Changing a nanobody at the surface of ClpS

The nanobody covered a helix and neighboring loops on the bacterial ATP-dependent Clp protease adaptor ClpS. The helix offered an arginine, an aspartate and a patch of largely nonpolar side chains, while the loops added further acidic groups.

Target sequence: MNGARTPSATSRPASTPARTARPARTEEPAPQPVRAWRVVLIDDDDHSYEYVIEMLAALFGYGREKAFALARIVDTAGRVTLMTADRAECDAKQRQVHAYGADPRIPRSRGSMTALVEEADTPFA

Starting nanobody sequence: QLQLVESGGGLVQAGGSMRLSCAASRNIGDYVVGWHRQAPGKQRELVAKIYGQYTRYADSVKGRFTISRDNTKNTVYLQMNSLKVEDTAVYYCAADGGGKYYDYWGQGTQVTVSS

This is the structural model for those sequences.
């Protein structure tokens, strides 16, 4: 009793038809070679709370409440995580922070704040 | 109007421990709260500050002092261990509502560490 009498080699499983518009291929299993990264803002004395709030709104789209909380965290802890993303996105955001410029409210401000890009599974931000 | 009242100061021997309390007249969850100290003839210096679960310490007190808060009591604490004579100062509680200015100050509590 061999299954050679079953000529079902021509039939293939019907895939479920797409009933809704879904992002193609972006939901397929991708390799997991890239670890999540983070952009970390570093405290300094040459930038005001107002500068940080404006910068975070302009570069990250954060609302005033979130931006203010992040400013308090960096002021208190010396550093704060601004976002977690892939390496390329974090590098692009770091460049944007470094290009934003000096705080016009503080005469000694000579340029942008400092941001670091770190792997997100590091013990500290 | 936020009012801050320090307590818990006094005389202690070197190597000893003491806990300071800063009682606030209302909720301080949106404030950065700090302990500062001023020794005779010295400028006032930040000792520690807290916002939410985030803290920072002066290098001179790291590992010996711990800042904490109890939001149900609107109170911030400074636990001081392994006290040294150079920790002798008036200790002030201060709160900053958002601007790197300490807008509200307590009257201070004296801590004296004897050898």
């Amino acid at each position: 009793m061999n299954g050679a009498r079953t000529p079902s080699a021509t039939s293939r499983p019907a895939s479920t038809p797409a009933r809704t518009a879904r992002p193609a291929r972006t939901e397929e299993p991708a390799p997991q070679p890239v670890r999540a990264w983070r952009v970390v803002l570093i405290d300094d004395d040459d930038h005001s709370y107002e500068y940080v709030i404006e910068m975070l709104a302009a570069l990250f789209g954060y609302g005033r409440e979130k931006a203010f909380a992040l400013a308090r965290i960096v002021d208190t802890a010396g550093r704060v995580t601004l976002m977690t993303a892939d390496r390329a996105e974090c590098d692009a955001k770091q460049r944007q922070v470094h290009a934003y410029g000096a705080d016009p409210r503080i005469p000694r401000s000579r340029g942008s704040m400092t941001a670091l890009v770190e792997e997100a599974d590091t013990p500290f931000a | 109007q936020l009012q801050l009242v320090e307590s818990g100061g006094g005389l202690v021997q070197a190597g000893g421990s003491m806990r300071l309390s800063c009682a606030a007249s209302r909720n301080i969850g949106d404030y950065v709260v700090g302990w500062h100290r001023q020794a005779p003839g010295k400028q006032r210096e930040l000792v520690a500050k807290i916002y939410g679960q985030y803290t920072r310490y002066a290098d001179s007190v790291k590992g010996r002092f711990t800042i904490s808060r109890d939001n149900t009591k609107n109170t911030v604490y400074l636990q001081m261990n392994s006290l040294k004579v150079e920790d002798t100062a008036v200790y002030y509680c201060a709160a900053d509502g958002g601007g790197k200015y300490y807008d509200y100050w307590g009257q201070g509590t004296q801590v004296t560490v004897s050898s």

All structures here were modeled, and every effect on binding should be read as a prediction rather than a measurement. Residues are numbered sequentially along each chain, without an antibody numbering scheme. Each mutant was built from and compared with the reference, the best design up to that point, beginning with the starting nanobody. All changes were in the binder.

The first mutant, I50S/R56V, altered CDR2. Binder Ile50 only grazed target Thr76, whereas Arg56 formed a salt bridge with target Asp43 and hydrogen bonds to the backbone of Asp75 and Thr76. The pair was predicted to impair binding severely. No reliable pose emerged, plausibly because valine has neither the reach nor the charge of arginine, although Ser50 may have contributed.

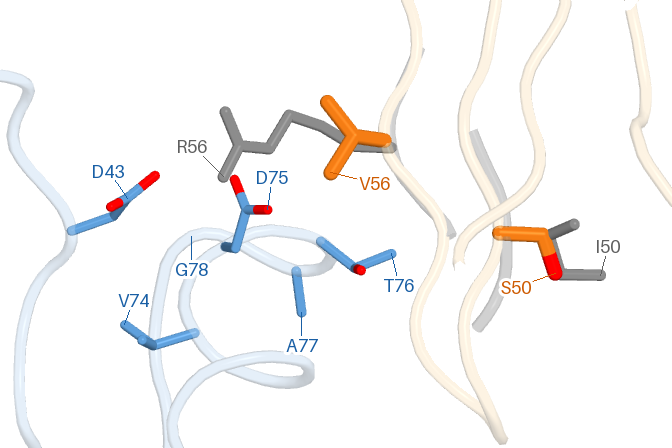
R56V and I50S are overlaid on the reference pose near target Asp43, Asp75 and Thr76, with old side chains gray, new ones orange and target residues blue. These views use one predicted model apiece and draw its polar contacts as dashes; the text goes by what most predictions agree on, which may be fewer bonds.

In Y51Q/G99Y, the original Tyr51 lay against target Arg72, Ile73 and Thr76, and Gly99 in CDR3 brushed target Tyr49. By the model, this mutant was far less likely to bind. Its placement was uncertain, but glutamine would offer the helix less nonpolar surface, and tyrosine might crowd CDR3.

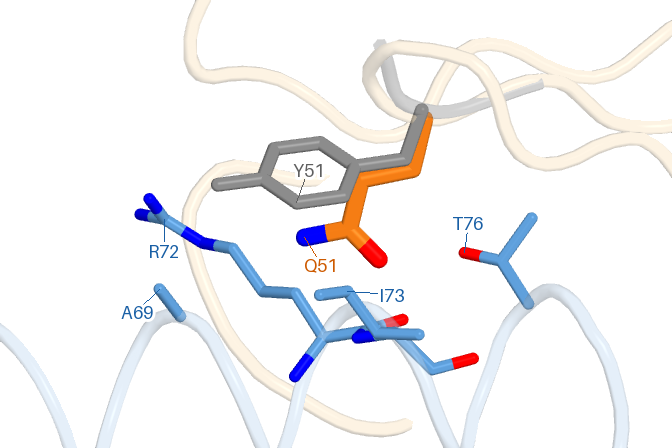
Y51Q is overlaid on the reference pose beside target Arg72, Ile73 and Thr76.

K49R/G99H changed the same glycine along with Lys49, which paired with target Asp75, hydrogen-bonded to its backbone and rested on Thr76. The changes were predicted to be very damaging, and no dependable complex formed. Keeping the positive charge was not enough here, perhaps because the broader arginine or the added histidine fitted poorly.

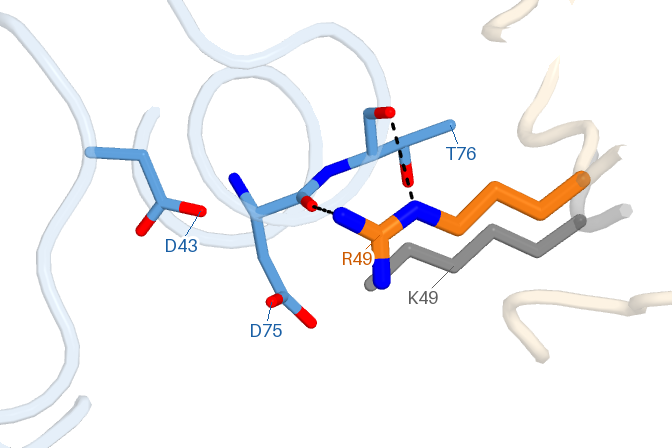
K49R is shown with target Asp43, Asp75 and Thr76.

K49H/Y54Q replaced that lysine and Tyr54, whose ring covered target Ile73, Thr76 and Ala77. Predicted binding was greatly impaired. The model settled on no pose, possibly because a shorter, mostly neutral histidine could not sustain the salt bridge and glutamine could not replace the ring.

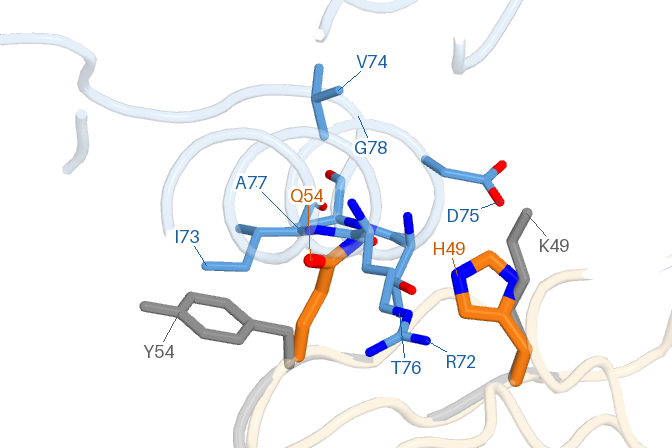
Y54Q and K49H are overlaid on the reference pose along target Arg72 to Gly78.

K49S/K100Y exchanged both lysines that touched target Asp75. Lys100, in CDR3, also made a salt bridge to target Asp43, bonded to the Asp44 backbone and leaned on Tyr49. The model judged binding much less likely and could not place the mutant reliably. Removing positive charges probably spoiled the match to this acidic patch.

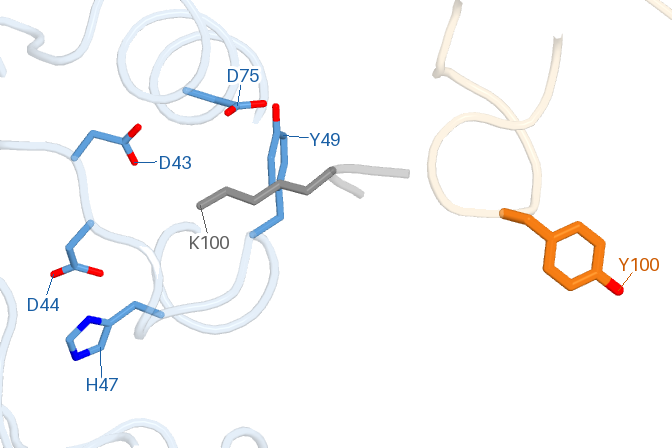
K100Y is overlaid on the reference pose near target Asp43, Asp44, Tyr49 and Asp75.

Y51F/Y54T/R56Y/G98K involved both tyrosines on the target helix, the arginine paired with target Asp43, and Gly98, which skimmed target Tyr49 and Phe68. This combination was predicted to be highly damaging. With no trustworthy pose, the cause remained open, though losing the ring at 54 and the charge at 56 were reasonable suspects.

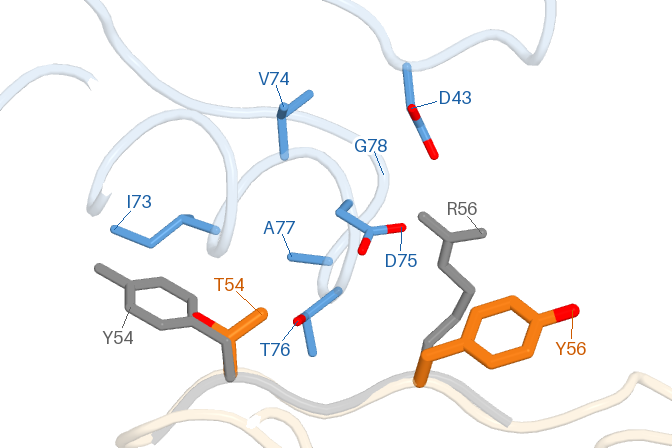
R56Y and Y54T are overlaid on the reference pose near target Asp43, Ile73 and Thr76.

D30Q/Y54Q joined a CDR1 change to one in CDR2. Asp30 made a backbone hydrogen bond with target Arg72, while Tyr54 covered the end of the target helix. Binding was predicted to suffer greatly, and no clear pose was found. Since a backbone bond can survive a side-chain change, the missing ring seemed the likelier cause.

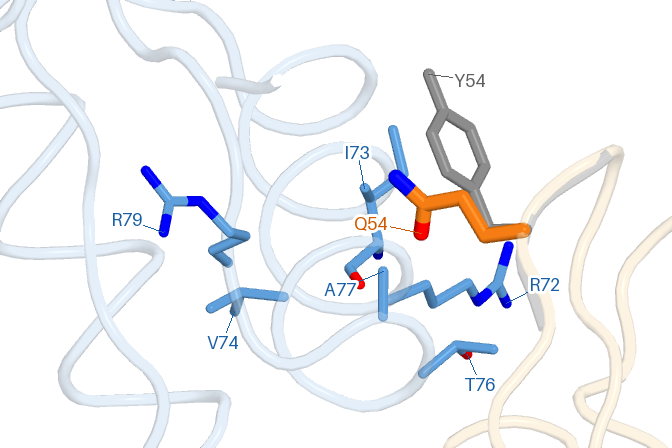
Y54Q is overlaid on the reference pose beside target Ile73, Thr76 and Ala77.

G29N/G98D gave side chains to Gly29, which had no steady target contact, and Gly98, at the edge of target Tyr49 and Phe68. The pair was predicted to improve binding and became the reference. Neither new residue added a contact. Elsewhere, binder Tyr51 reached target Ala69, while Lys100 lost its links to target Asp43, Asp44 and Tyr49. These shifts did not readily explain the gain.

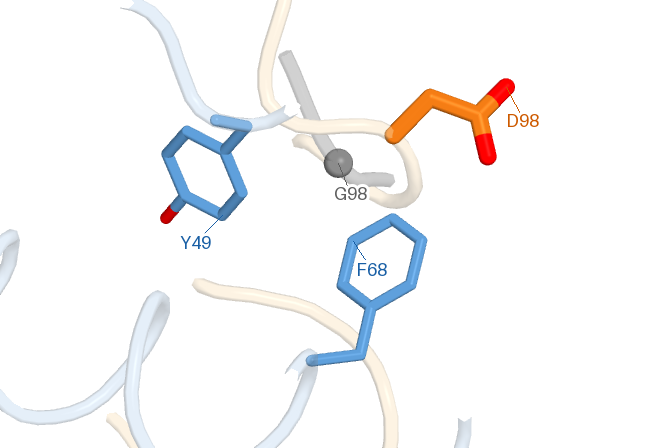
G98D is shown with target Tyr49 and Phe68.

Y51F/D103F removed the hydroxyl from Tyr51, now against target Ala69, Arg72, Ile73 and Thr76, and replaced Asp103, which had no lasting target contact. This mutant was much less likely to bind, by the model, and lacked a credible pose. A hydrophobic ring at 103 might have disturbed CDR3, but the effects were not separated.

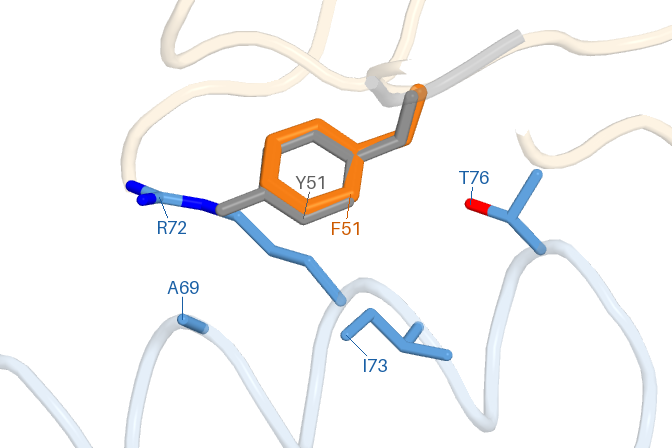
Y51F is shown with target Ala69, Arg72, Ile73 and Thr76.

I50L/Y54E/D98Y/G99A changed the helix-covering Tyr54 and the peripheral Ile50, Asp98 and Gly99, which among them grazed target Thr76, Tyr49 and Phe68. The set was predicted to impair binding sharply. No pose was secure; one possibility was that glutamate both removed aromatic packing and brought negative charge toward an acidic surface.

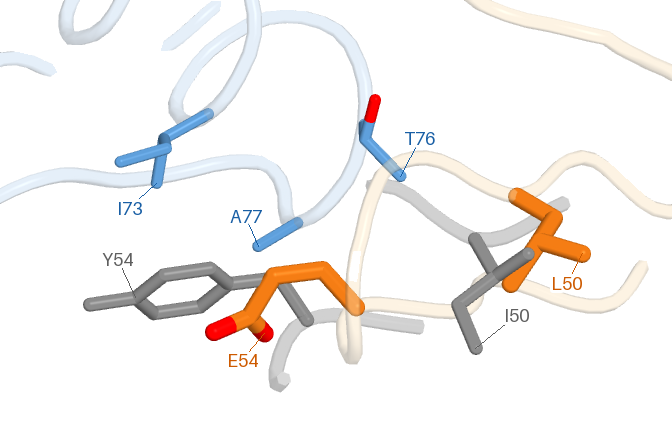
Y54E and I50L are shown with target Ile73, Thr76 and Ala77.

Y51F/D98G trimmed the tyrosine lying on the target helix and restored glycine beside target Tyr49 and Phe68. It was predicted to be advantageous, so the reference now differed from the start by G29N/Y51F. Phe51 kept the same partners, suggesting that the hydroxyl was dispensable. Gly98 now also grazed target Arg72, though binder Gly97 lost its backbone bond there. Lys100 regained target Tyr49 and bonded to the backbone of Asp44 and His47, perhaps helped by a more flexible, less acidic loop.

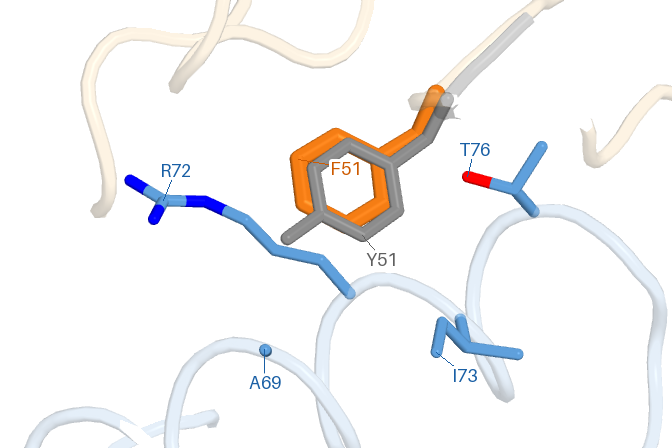
Y51F is shown against target Ala69, Arg72, Ile73 and Thr76.

D30N/K100S changed Asp30, with its backbone bond to target Arg72, and the lysine reaching target Asp44 and His47. By the model, binding became far less likely. The complex was poorly defined, probably in part because serine is too short to reach that loop and carries no charge.

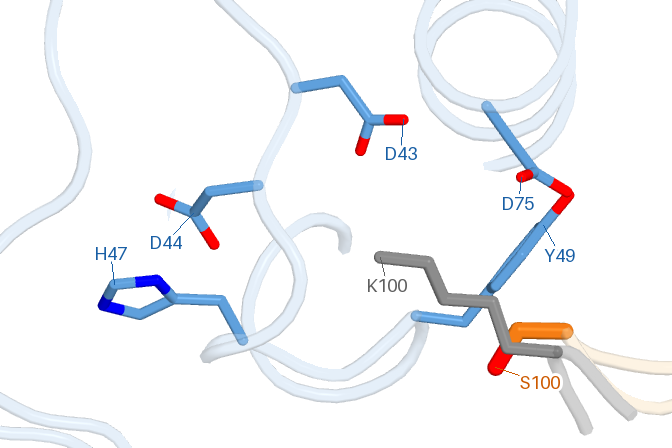
K100S is shown with target Asp44, His47, Tyr49 and Asp75.

K49Y/Y54F/T55S/R56L altered the binder's partners for target Asp75 and Asp43, the ring over target Ile73, and Thr55, which lightly met target Thr76 and Ala77. The model predicted severe damage and gave no firm pose. Replacing both CDR2 salt-bridge partners with uncharged residues may have left the aspartates unsatisfied.

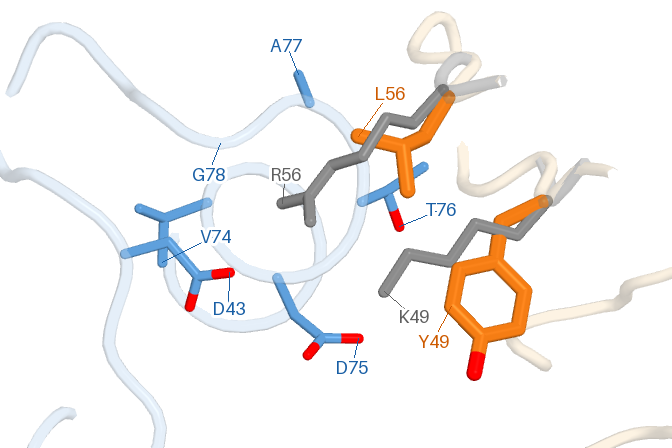
R56L and K49Y are overlaid on the reference pose near target Asp43, Asp75 and Thr76.

F51W/T55I enlarged the ring on target Ala69, Arg72, Ile73 and Thr76 and made the peripheral Thr55 nonpolar. These changes were predicted to impair binding. Trp51 lost target Ala69 and Lys100 lost its bond to target His47, although binder Asp96 and Gly97 gained backbone bonds with target Arg72. Ile55 remained marginal, so the bulkier ring may have shifted the fit.

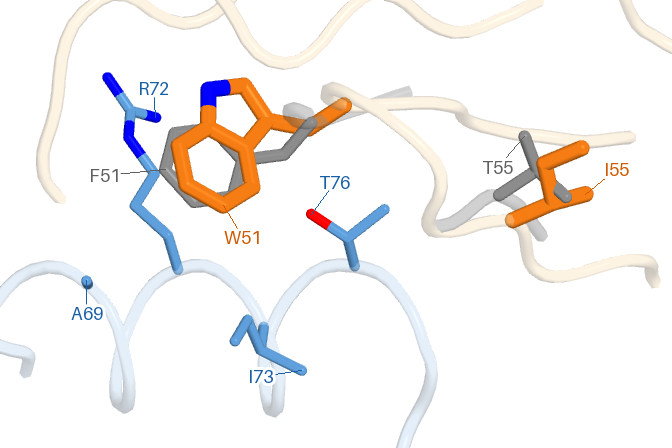
F51W and T55I are shown with target Ala69, Arg72, Ile73 and Thr76.

K49S/I50T/T55H/R56W replaced the basic CDR2 residues that held target Asp75 and Asp43, along with neighbors that brushed target Thr76. Modeled binding was drastically impaired, with no convincing pose. Neither serine nor tryptophan can form a salt bridge, which likely contributed.

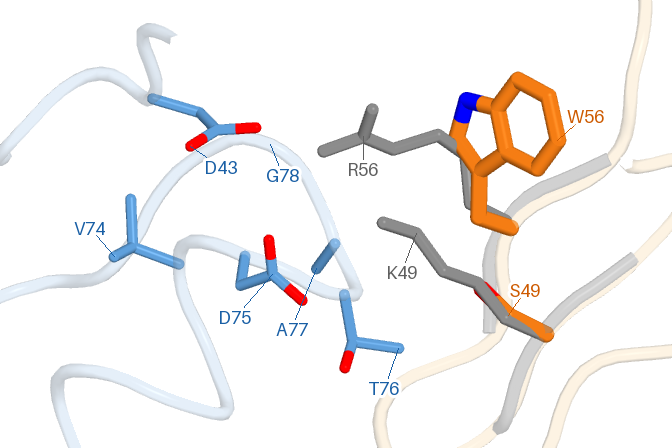
R56W and K49S are overlaid on the reference pose near target Asp43, Asp75 and Thr76.

In D30A/R56L, the original residues were bonded to target Arg72 and to target Asp43, Asp75 and Thr76, respectively. The mutant was predicted to be far less likely to bind and could not be positioned with confidence. Leucine's side chain donates no hydrogen bonds, a plausible handicap at the exposed carbonyls of a helix end.

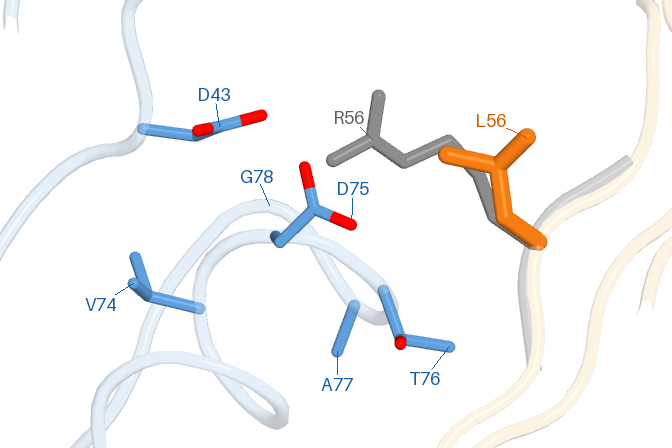
R56L is overlaid on the reference pose near target Asp43, Asp75 and Thr76.

Y31L/Y54F changed Tyr31 in CDR1, which had no steady target contact, and Tyr54, over target Ile73, Thr76 and Ala77. The pair was predicted to be strongly damaging. Leu31 just reached target Arg72, while Phe54 kept Ile73 and Ala77 but lost Thr76. The hydroxyl may have helped seat the ring, though so small a contact difference hardly explained the size of the effect.

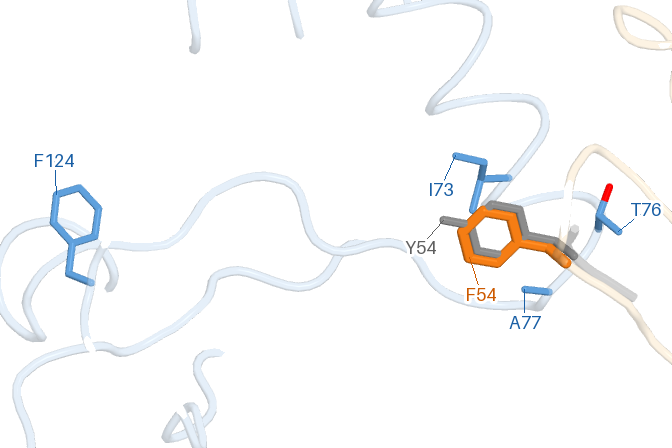
Y54F is shown with target Ile73, Thr76, Ala77 and Phe124.

I28V/Y31L/G52L/Y102F spanned all three CDRs, at positions without steady target contacts. It was more likely to bind, by the model, and became the reference. Leu31 grazed target Arg72, and the other new residues made no lasting contact. Binder Asp96, formerly close to the like-charged target Asp75, now formed a salt bridge with target Arg72. The changes may have adjusted the loops so that repulsion gave way to attraction. Leu31's presence here also pointed to Y54F as the likelier problem in the preceding mutant.

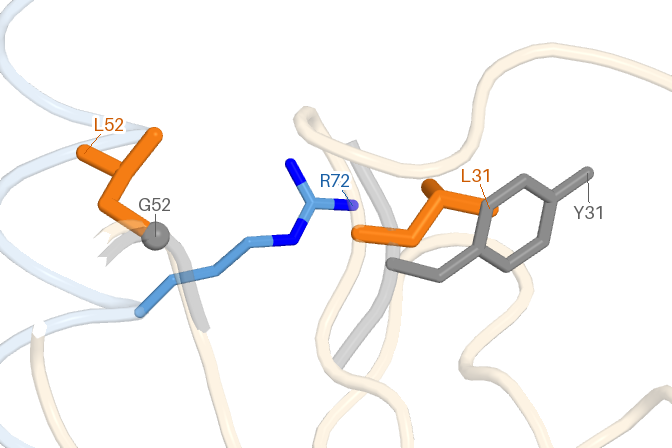
Y31L and G52L are shown with target Arg72.

This mutant was the best overall, carrying I28V/G29N/Y31L/Y51F/G52L/Y102F relative to the start. It was predicted to be far more likely to bind than the starting nanobody, with moderate confidence in the modeled interface.

Final nanobody sequence: QLQLVESGGGLVQAGGSMRLSCAASRNVNDLVVGWHRQAPGKQRELVAKIFLQYTRYADSVKGRFTISRDNTKNTVYLQMNSLKVEDTAVYYCAADGGGKYFDYWGQGTQVTVSS

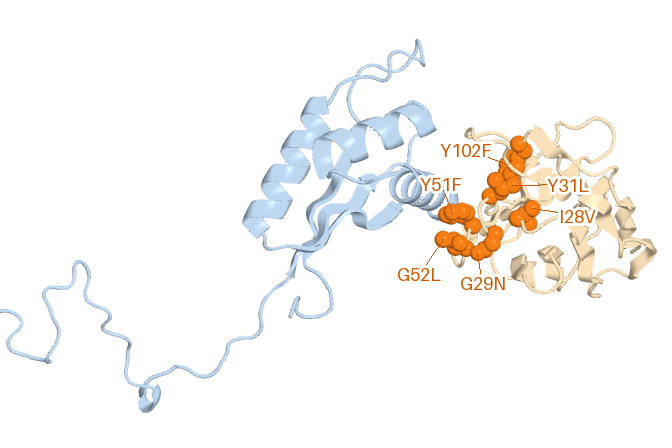
The final complex is shown with ClpS pale blue, the nanobody pale orange and side chains that differ from the start as orange spheres.

The predictions favored a binder that met the acidic part of ClpS with long, positive side chains. In the final model, Lys49 paired with target Asp75, and Arg56 and Lys100 with target Asp43, and each also hydrogen-bonded to the target backbone. The helix suited aromatic rings, with phenylalanine at binder position 51 and tyrosine at 54. Target Arg72 was held by a backbone bond with binder Asp30, packing from Val32 and the negative charge of Asp96.

The predictions disfavored every mutant that replaced binder Asp30, Lys49, Tyr54, Arg56, Gly99 or Lys100, as well as those with glutamine or tryptophan at 51. Because changes always came in groups, the importance of each position remained an inference. The favored designs kept the charged and aromatic core and varied the loop residues around it.